Antibody mutations at the interface with a Helicobacter DUF3240 protein

The target was a DUF3240 domain-containing protein from Helicobacter, or possibly one domain of it. Its site was a mostly helical surface where acidic and basic side chains lay among a few hydrophobic ones.

Target sequence: MCVFEIYADIRLKDAIVDMLLERRLNDFFYFVCDKYASRTLLQTSREQVSGRKEYGVFRLFVDYDSADELSRAIYEEYEREGVRCYMLEGVKEVP

The binder was an antibody Fv, with its heavy chain (HC) and light chain (LC) each numbered sequentially.

Starting design: VH: QVQLQQWGAGLLKPSETLSLTCAVYGGFFDFQIWSWIRQPPGKGLEWIGEINQEGDTNYNPSLKSRVTMSVDTSKNQFSLKVSSVTAADTAVYFCARPFGRHRGMSVWGKGTTVTVSS VL: QSVLTQPPSASGTPGQRVSISCSGSSSNIGGNYVWWYQQLPGTAPKLLIFFNDLQPSGVPDRFSGSKSGTSASLAISGLRSEDEADYYCAAGDSSLNRAVFGTGTKVTVL

Here is the predicted structure of the unmutated complex.
């Protein structure tokens, strides 16, 4: 079991939810955060003044095969949109 | 939670142009394909067309010559125009949020009744 | 065939199971996901089943969907008077590059 995290611009929230639901991944957490990045990633005057962009993170607890398959799907669909995925291995759910 | 609010003129004369607008609340406009569907009285659903945030459109071929859709991304709105209306265009018109390119509709507007009188 | 075919009506008594068929082709149901909508009189369609067999939040589990080949089915178990409505299937059509809808089924609770 692993923790799989998807980091994406907040505007992608609904599209990524649709992708997860299509893949029968209907048990996940979503939380909003600020990404601090270079000016080339900021699109609004407010973002450029603060040096941050609104992001969201999907956190899933899945097996390795599901995580690997999902990472490929995210890359194929959203690599141009700057979506990043991270995996923490060796996770155990405590009953 | 995504909500759709739609508006436009409900009573038209033949040859006029139908114009409807749909606003998206509680969700994100980008990376979706937004749709218009109509339902004549007592009849089934007819897909009219779809549009994305870039303004790329795809129309039902039977209506394509008379249909124009547009977007205003600054307002999270998309619009439908149907030119040269006739009594056959009398219907309830719905905007809808599909699941991307799968073309299943996840959220529907409440509908706008459009009547074309003689 | 661009239109999905449904029986025009179905009926049952409270507590019974009602099934609604949806017949299509390889370009729509055969290769694409199936969606089901409930339309109460005078209202907009409401999503009932998505991606063949998934239920959105707030839809009772007595509504279930299935797909086999070029056909799909909606089942309503434990039929209730509030289930009296029109039901539509839908799918994307790869050949037509658009959404296609079923002909609709009026469910009557006796």
């Amino acid at each position: 079991m692993c923790v799989f995290e998807i980091y994406a611009d907040i505007r992608l929230k609904d599209a990524i939810v649709d992708m997860l639901l299509e893949r029968r991944l209907n048990d996940f957490f979503y939380f909003v955060c600020d990404k601090y990045a270079s000016r080339t990633l900021l699109q609004t005057s407010r973002e450029q003044v603060s040096g941050r962009k609104e992001y969201g993170v999907f956190r899933l607890f899945v097996d390795y095969d599901s995580a690997d398959e999902l990472s490929r799907a995210i890359y194929e669909e959203y690599e141009r949109e700057g979506v990043r995925c991270y995996m923490l291995e060796g996770v155990k759910e405590v009953p | 939670q995504v909500q759709l609010q739609q508006w436009g003129a409900g009573l038209l004369k033949p040859s006029e142009t139908l114009s409807l607008t749909c606003a998206v609340y509680g969700g994100f406009f980008d990376f979706q394909i937004w749709s218009w569907i109509r339902q004549p009285p007592g009849k089934g659903l007819e897909w009219i067309g779809e549009i994305n945030q870039e303004g790329d459109t795809n129309y039902n071929p039977s209506l394509k010559s008379r249909v124009t859709m547009s977007v205003d991304t600054s307002k999270n709105q998309f619009s439908l125009k149907v030119s040269s209306v006739t009594a056959a265009d009398t219907a309830v018109y719905f905007c809808a949020r599909p699941f991307g390119r799968h073309r299943g509709m996840s959220v529907w507007g409440k509908g706008t009744t459009v009547t074309v009188s003689s | 065939q661009s239109v999905l075919t449904q029986p025009p009506s179905a009926s049952g008594t409270p507590g019974q199971r009602v099934s609604i068929s949806c017949s299509g082709s390889s370009s729509n149901i055969g290769g694409n996901y199936v969606w089901w909508y409930q339309q109460l009189p005078g209202t907009a369609p409401k999503l009932l089943i998505f991606f063949n067999d998934l239920q959105p939040s707030g839809v009772p589990d007595r509504f279930s969907g299935s797909k086999s080949g070029t056909s799909a089915s909606l089942a309503i178990s434990g039929l209730r008077s509030e289930d009296e409505a029109d039901y539509y299937c839908a799918a994307g059509d790869s050949s037509l590059n658009r959404a296609v809808f079923g002909t609709g089924t009026k469910v009557t609770v006796l």

At the start, CDR-H1 lay against target I10 through D14 and reached target E81. In CDR-H3, HC R97 formed a salt bridge with target D18. LC Y33 hydrogen-bonded to target E22, while LC D53 and LC L54 met target R24. All structures and outcomes here were predicted by a model, not measured. Each trial was built on and compared with the best design so far, called the reference.

Trial 1. HC Q32H ranked worse than the starting design. The glutamine, in CDR-H1, had only grazed target D14, A15 and D18. The variant could not be placed reliably on the target, so the cause was uncertain, though a rigid, polar ring may have fitted poorly against this helix.

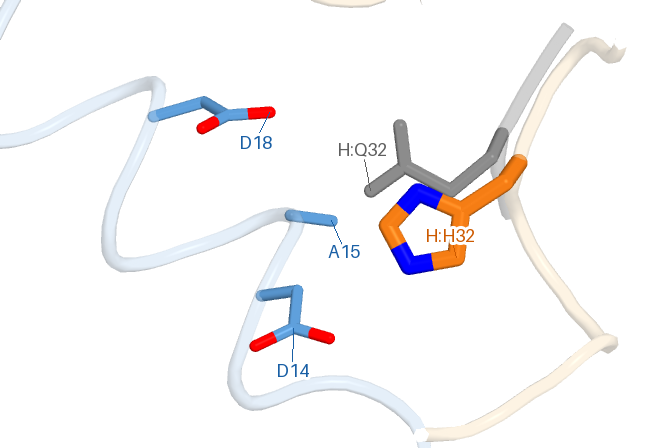
HC Q32H is laid onto the reference pose, with the old side chain gray, the new one orange and target D14, A15 and D18 blue. These views use one predicted model apiece and draw its polar contacts as dashes; the text follows the consensus of the predictions, so the two can differ.

Trial 2. With HC D30L, computed binding went down. This CDR-H1 aspartate had formed a salt bridge with target R11, and the model found no convincing arrangement for the mutant. Leucine has a similar branched shape but no charge, which suggested that the pairing with arginine mattered.

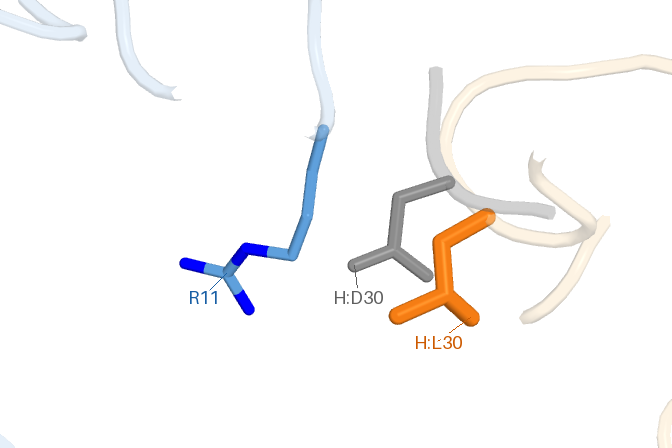
HC D30L is shown beside target R11.

Trial 3. HC F99N weakened predicted binding. In CDR-H3, the phenylalanine had rested against target D18, whereas the asparagine variant had no dependable pose. An amide can hydrogen-bond to aspartate, but that possibility apparently did not make up for losing a broad ring.

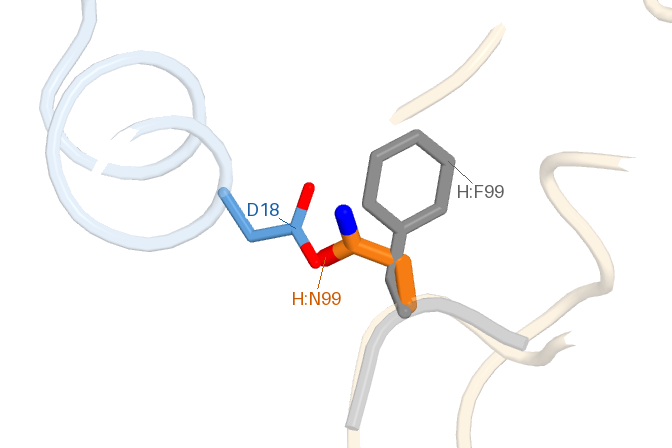
HC F99N is overlaid on the reference pose near target D18.

Trial 4. HC H102R ranked better and became the reference. The CDR-H3 histidine had lain against target E22 and hydrogen-bonded to it, and arginine replaced this with a salt bridge. Histidine is mostly uncharged at neutral pH, so a reliably positive side chain probably suited the glutamate better. Elsewhere, HC F28 gained packing against target D14.

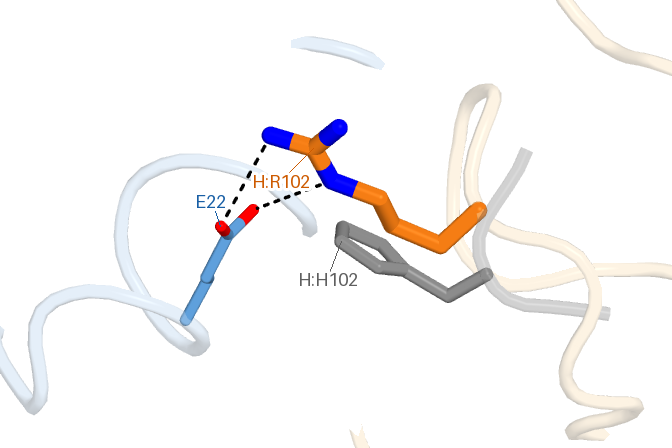
HC H102R is shown with target E22.

Trial 5. LC F51L left computed binding about level, and the reference was kept. In CDR-L2, leucine preserved the phenylalanine's packing against target E22 and its backbone hydrogen bond to target R24. It lost contact with target L21, but HC F99 now met that residue, perhaps offsetting the loss.

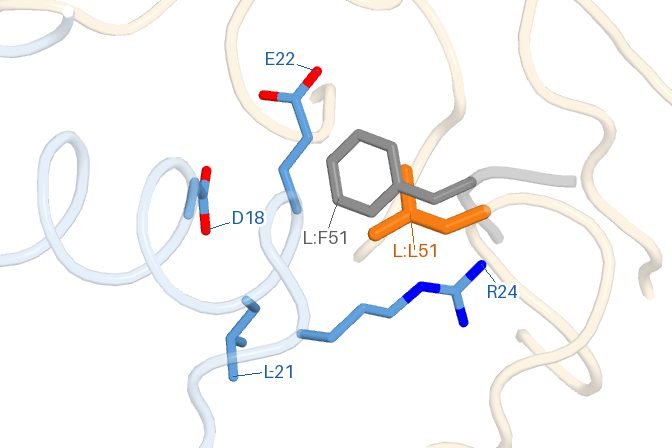
LC F51L appears among target D18, L21, E22 and R24.

Trial 6. HC F28S made the design less likely to bind, by the model. This CDR-H1 phenylalanine had spread across target I10, R11, K13 and D14, with a backbone hydrogen bond to D14. No trustworthy complex emerged with serine, which was probably too small and polar to cover the isoleucine and the hydrocarbon stems of its charged neighbours.

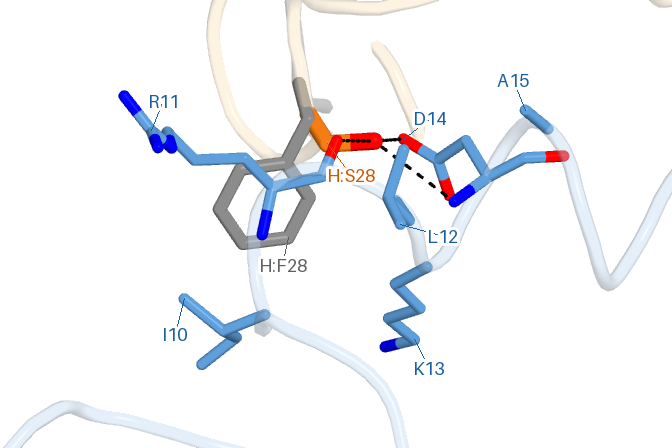
HC F28S is shown against target I10 through A15.

Trial 7. After HC F99V, computed binding fell sharply. The ring made only slight contact with target D18 in this reference, and the variant's placement was uncertain, so the contacts did not explain the size of the drop. Since both valine and asparagine fared poorly, the position seemed to need reach or aromatic shape beyond simple hydrophobicity.

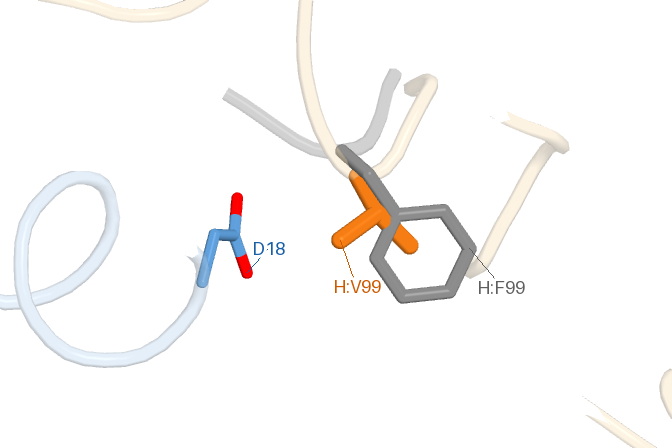
HC F99V is shown next to target D18.

Trial 8. LC F51K ranked far worse. The phenylalanine had leaned on target L21 and E22 and made a backbone hydrogen bond to target R24, but the lysine variant could not be positioned with confidence. Although lysine might have paired with E22, it also brought positive charge near R24. Given that leucine was tolerated, the position appeared to prefer a nonpolar side chain.

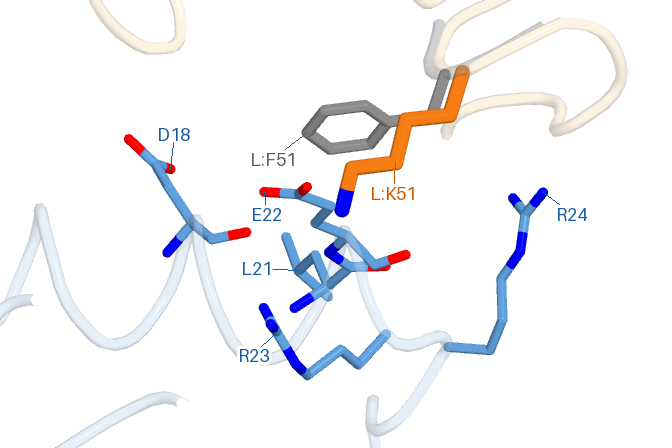
LC F51K is laid onto the reference pose beside target D18 and L21 through R24.

Trial 9. Predicted binding was much weaker with HC D30G. The aspartate had both packed and formed a salt bridge with target R11, and no reliable pose remained without it. Like leucine, glycine removed the negative charge. It also offered no side chain for packing and may have loosened the loop.

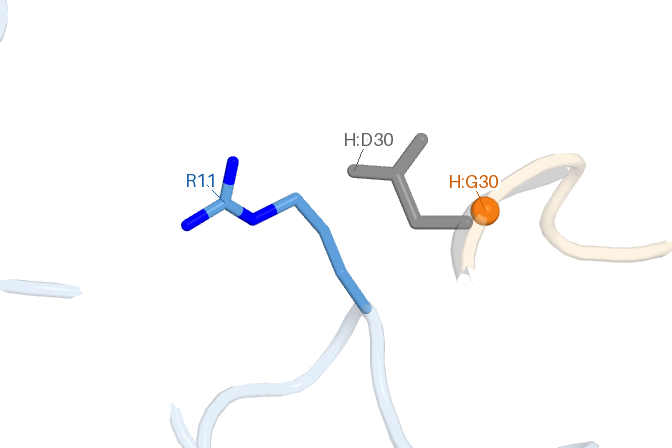
HC D30G appears with target R11.

Trial 10. HC F28W raised computed binding and was carried forward. Tryptophan kept the packing against target I10, R11 and D14 and the backbone hydrogen bond to D14, while contact with target K13 dropped away. No new partner accounted for the gain, but the larger ring system may have covered the remaining patch more closely.

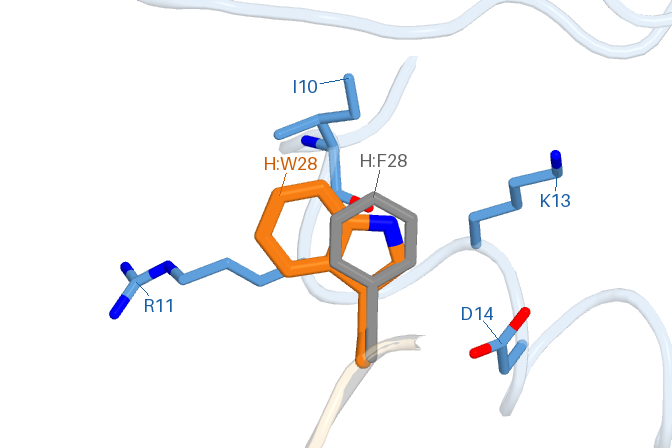
HC F28W is shown with target I10, R11, K13 and D14.

Trial 11. By the model, HC G27R was far less likely to bind. The CDR-H1 glycine had just brushed target D14, and the variant gave no well-defined complex. Despite the nearby acid, there may have been no room for arginine, or the loop may have needed a backbone shape that glycine adopts most easily. Repulsion from target R11 and K13 was another possibility.

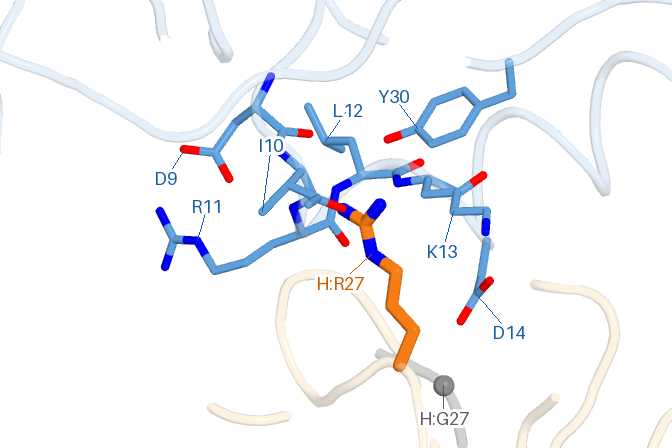
HC G27R is superimposed on the reference pose near target D9 through D14 and Y30.

Trial 12. HC F31S sent computed binding steeply down. From CDR-H1, the phenylalanine had contacted target R11, L12 and E81, spanning parts of the site that are distant in sequence. The model could not settle on a pose with serine, whose short, polar side chain presumably could neither bridge them nor cover the leucine.

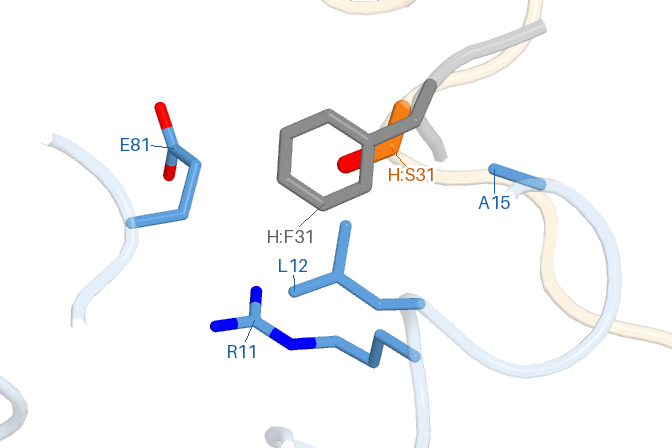
HC F31S is overlaid on the reference pose with target R11, L12, A15 and E81.

Trial 13. HC W28Q gave weaker predicted binding. Glutamine still lay against target R11 and D14 and retained the backbone hydrogen bond, but it lost the tryptophan's contact with target I10. Together with the serine result, this pointed to the value of an aromatic surface over that hydrophobic residue.

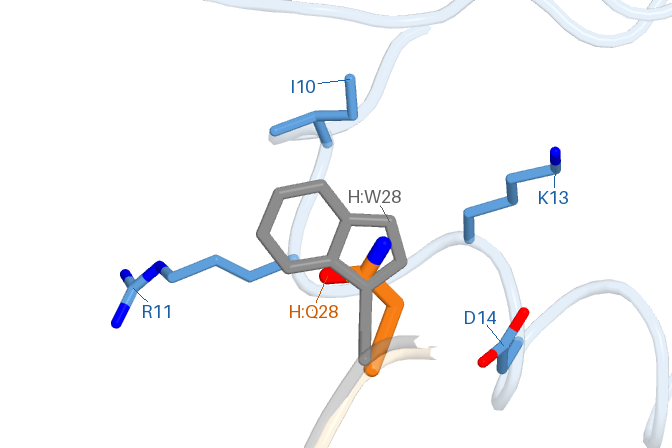
HC W28Q appears beside target I10, R11, K13 and D14.

Trial 14. HC P98V and LC F51L, made together, ranked far better, and both entered the reference. In CDR-H3, valine only skimmed target D18, as proline had. LC L51 again gave up target L21 while keeping its contacts with target E22 and R24. Meanwhile, HC F99 gained packing against target L21 and E22, and HC R102 against E22. Replacing proline may have let CDR-H3 settle into space left by the smaller LC residue. LC F51L alone had made little difference on an earlier reference, but HC P98V was never tried alone, so its effect could not be separated from that of the pair.

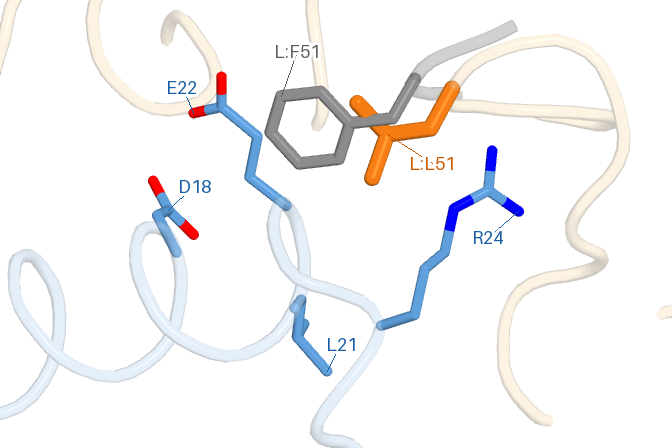
LC F51L is shown with target D18, L21, E22 and R24.

Trial 15. Combining HC Q32N with LC F50V weakened predicted binding greatly. The shorter asparagine stayed marginally in touch with target D14 and A15 but no longer reached D18. In the LC framework, valine only grazed target L21, where phenylalanine had packed. Although LC L51 picked up contact with L21, HC W28 lost packing against target D14, as did HC R102 against target E22. Shortening both side chains seemed to unsettle the wider interface, and neither mutation could be blamed individually.

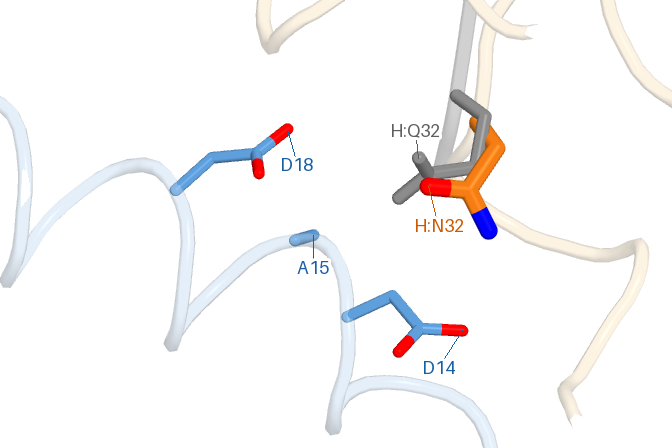
HC Q32N is shown near target D14, A15 and D18.

Trial 16. With HC Q32L, computed binding went up, and the mutation was kept. Where glutamine had made glancing contact with target D14, A15 and D18, leucine packed against D14 and A15. Its nonpolar branches probably suited the alanine's methyl group better than the polar ends of glutamine, histidine or asparagine did.

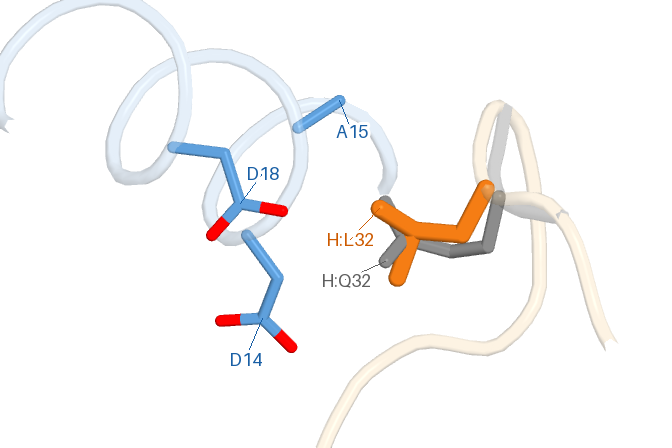
HC Q32L appears beside target D14, A15 and D18.

The best design overall came from trial 16 and ranked far better than the start. It carried HC F28W, Q32L, P98V and H102R together with LC F51L, and its interface was predicted with confidence.

Final design: VH: QVQLQQWGAGLLKPSETLSLTCAVYGGWFDFLIWSWIRQPPGKGLEWIGEINQEGDTNYNPSLKSRVTMSVDTSKNQFSLKVSSVTAADTAVYFCARVFGRRRGMSVWGKGTTVTVSS VL: QSVLTQPPSASGTPGQRVSISCSGSSSNIGGNYVWWYQQLPGTAPKLLIFLNDLQPSGVPDRFSGSKSGTSASLAISGLRSEDEADYYCAAGDSSLNRAVFGTGTKVTVL

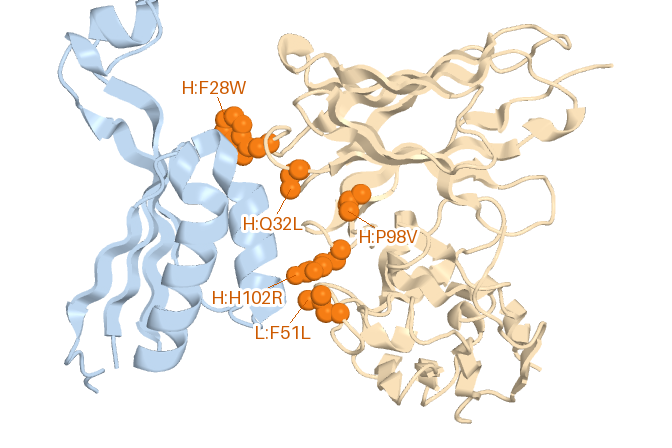
The whole final complex shows the target in pale blue and the binder in pale orange, with side chains that differ from the start as orange spheres.

Against this target, the predictions favored hydrophobic packing flanked by matched charges. Aromatic rings were preferred at HC W28 over target I10, R11, K13 and D14, at HC F31 against target R11, L12 and E81, and at HC F99 along target D18, L21 and E22. Leucine suited HC position 32 beside target A15, and HC V98 with LC L51 was favored as a pair.

The preferred charges were an acid at HC position 30 for target R11 and arginine at HC position 102 for target E22. The final model also paired HC R97 with target D18, HC R101 with target E77 and LC D53 with target R24, though no trial varied these. The predictions argued against trading the HC aromatics for small or polar residues, removing the charge of HC D30, or shortening HC Q32 and LC F50 together. They also disfavored arginine at HC position 27 and lysine at LC position 51, where a nearby target acid was not enough to make a positive side chain useful.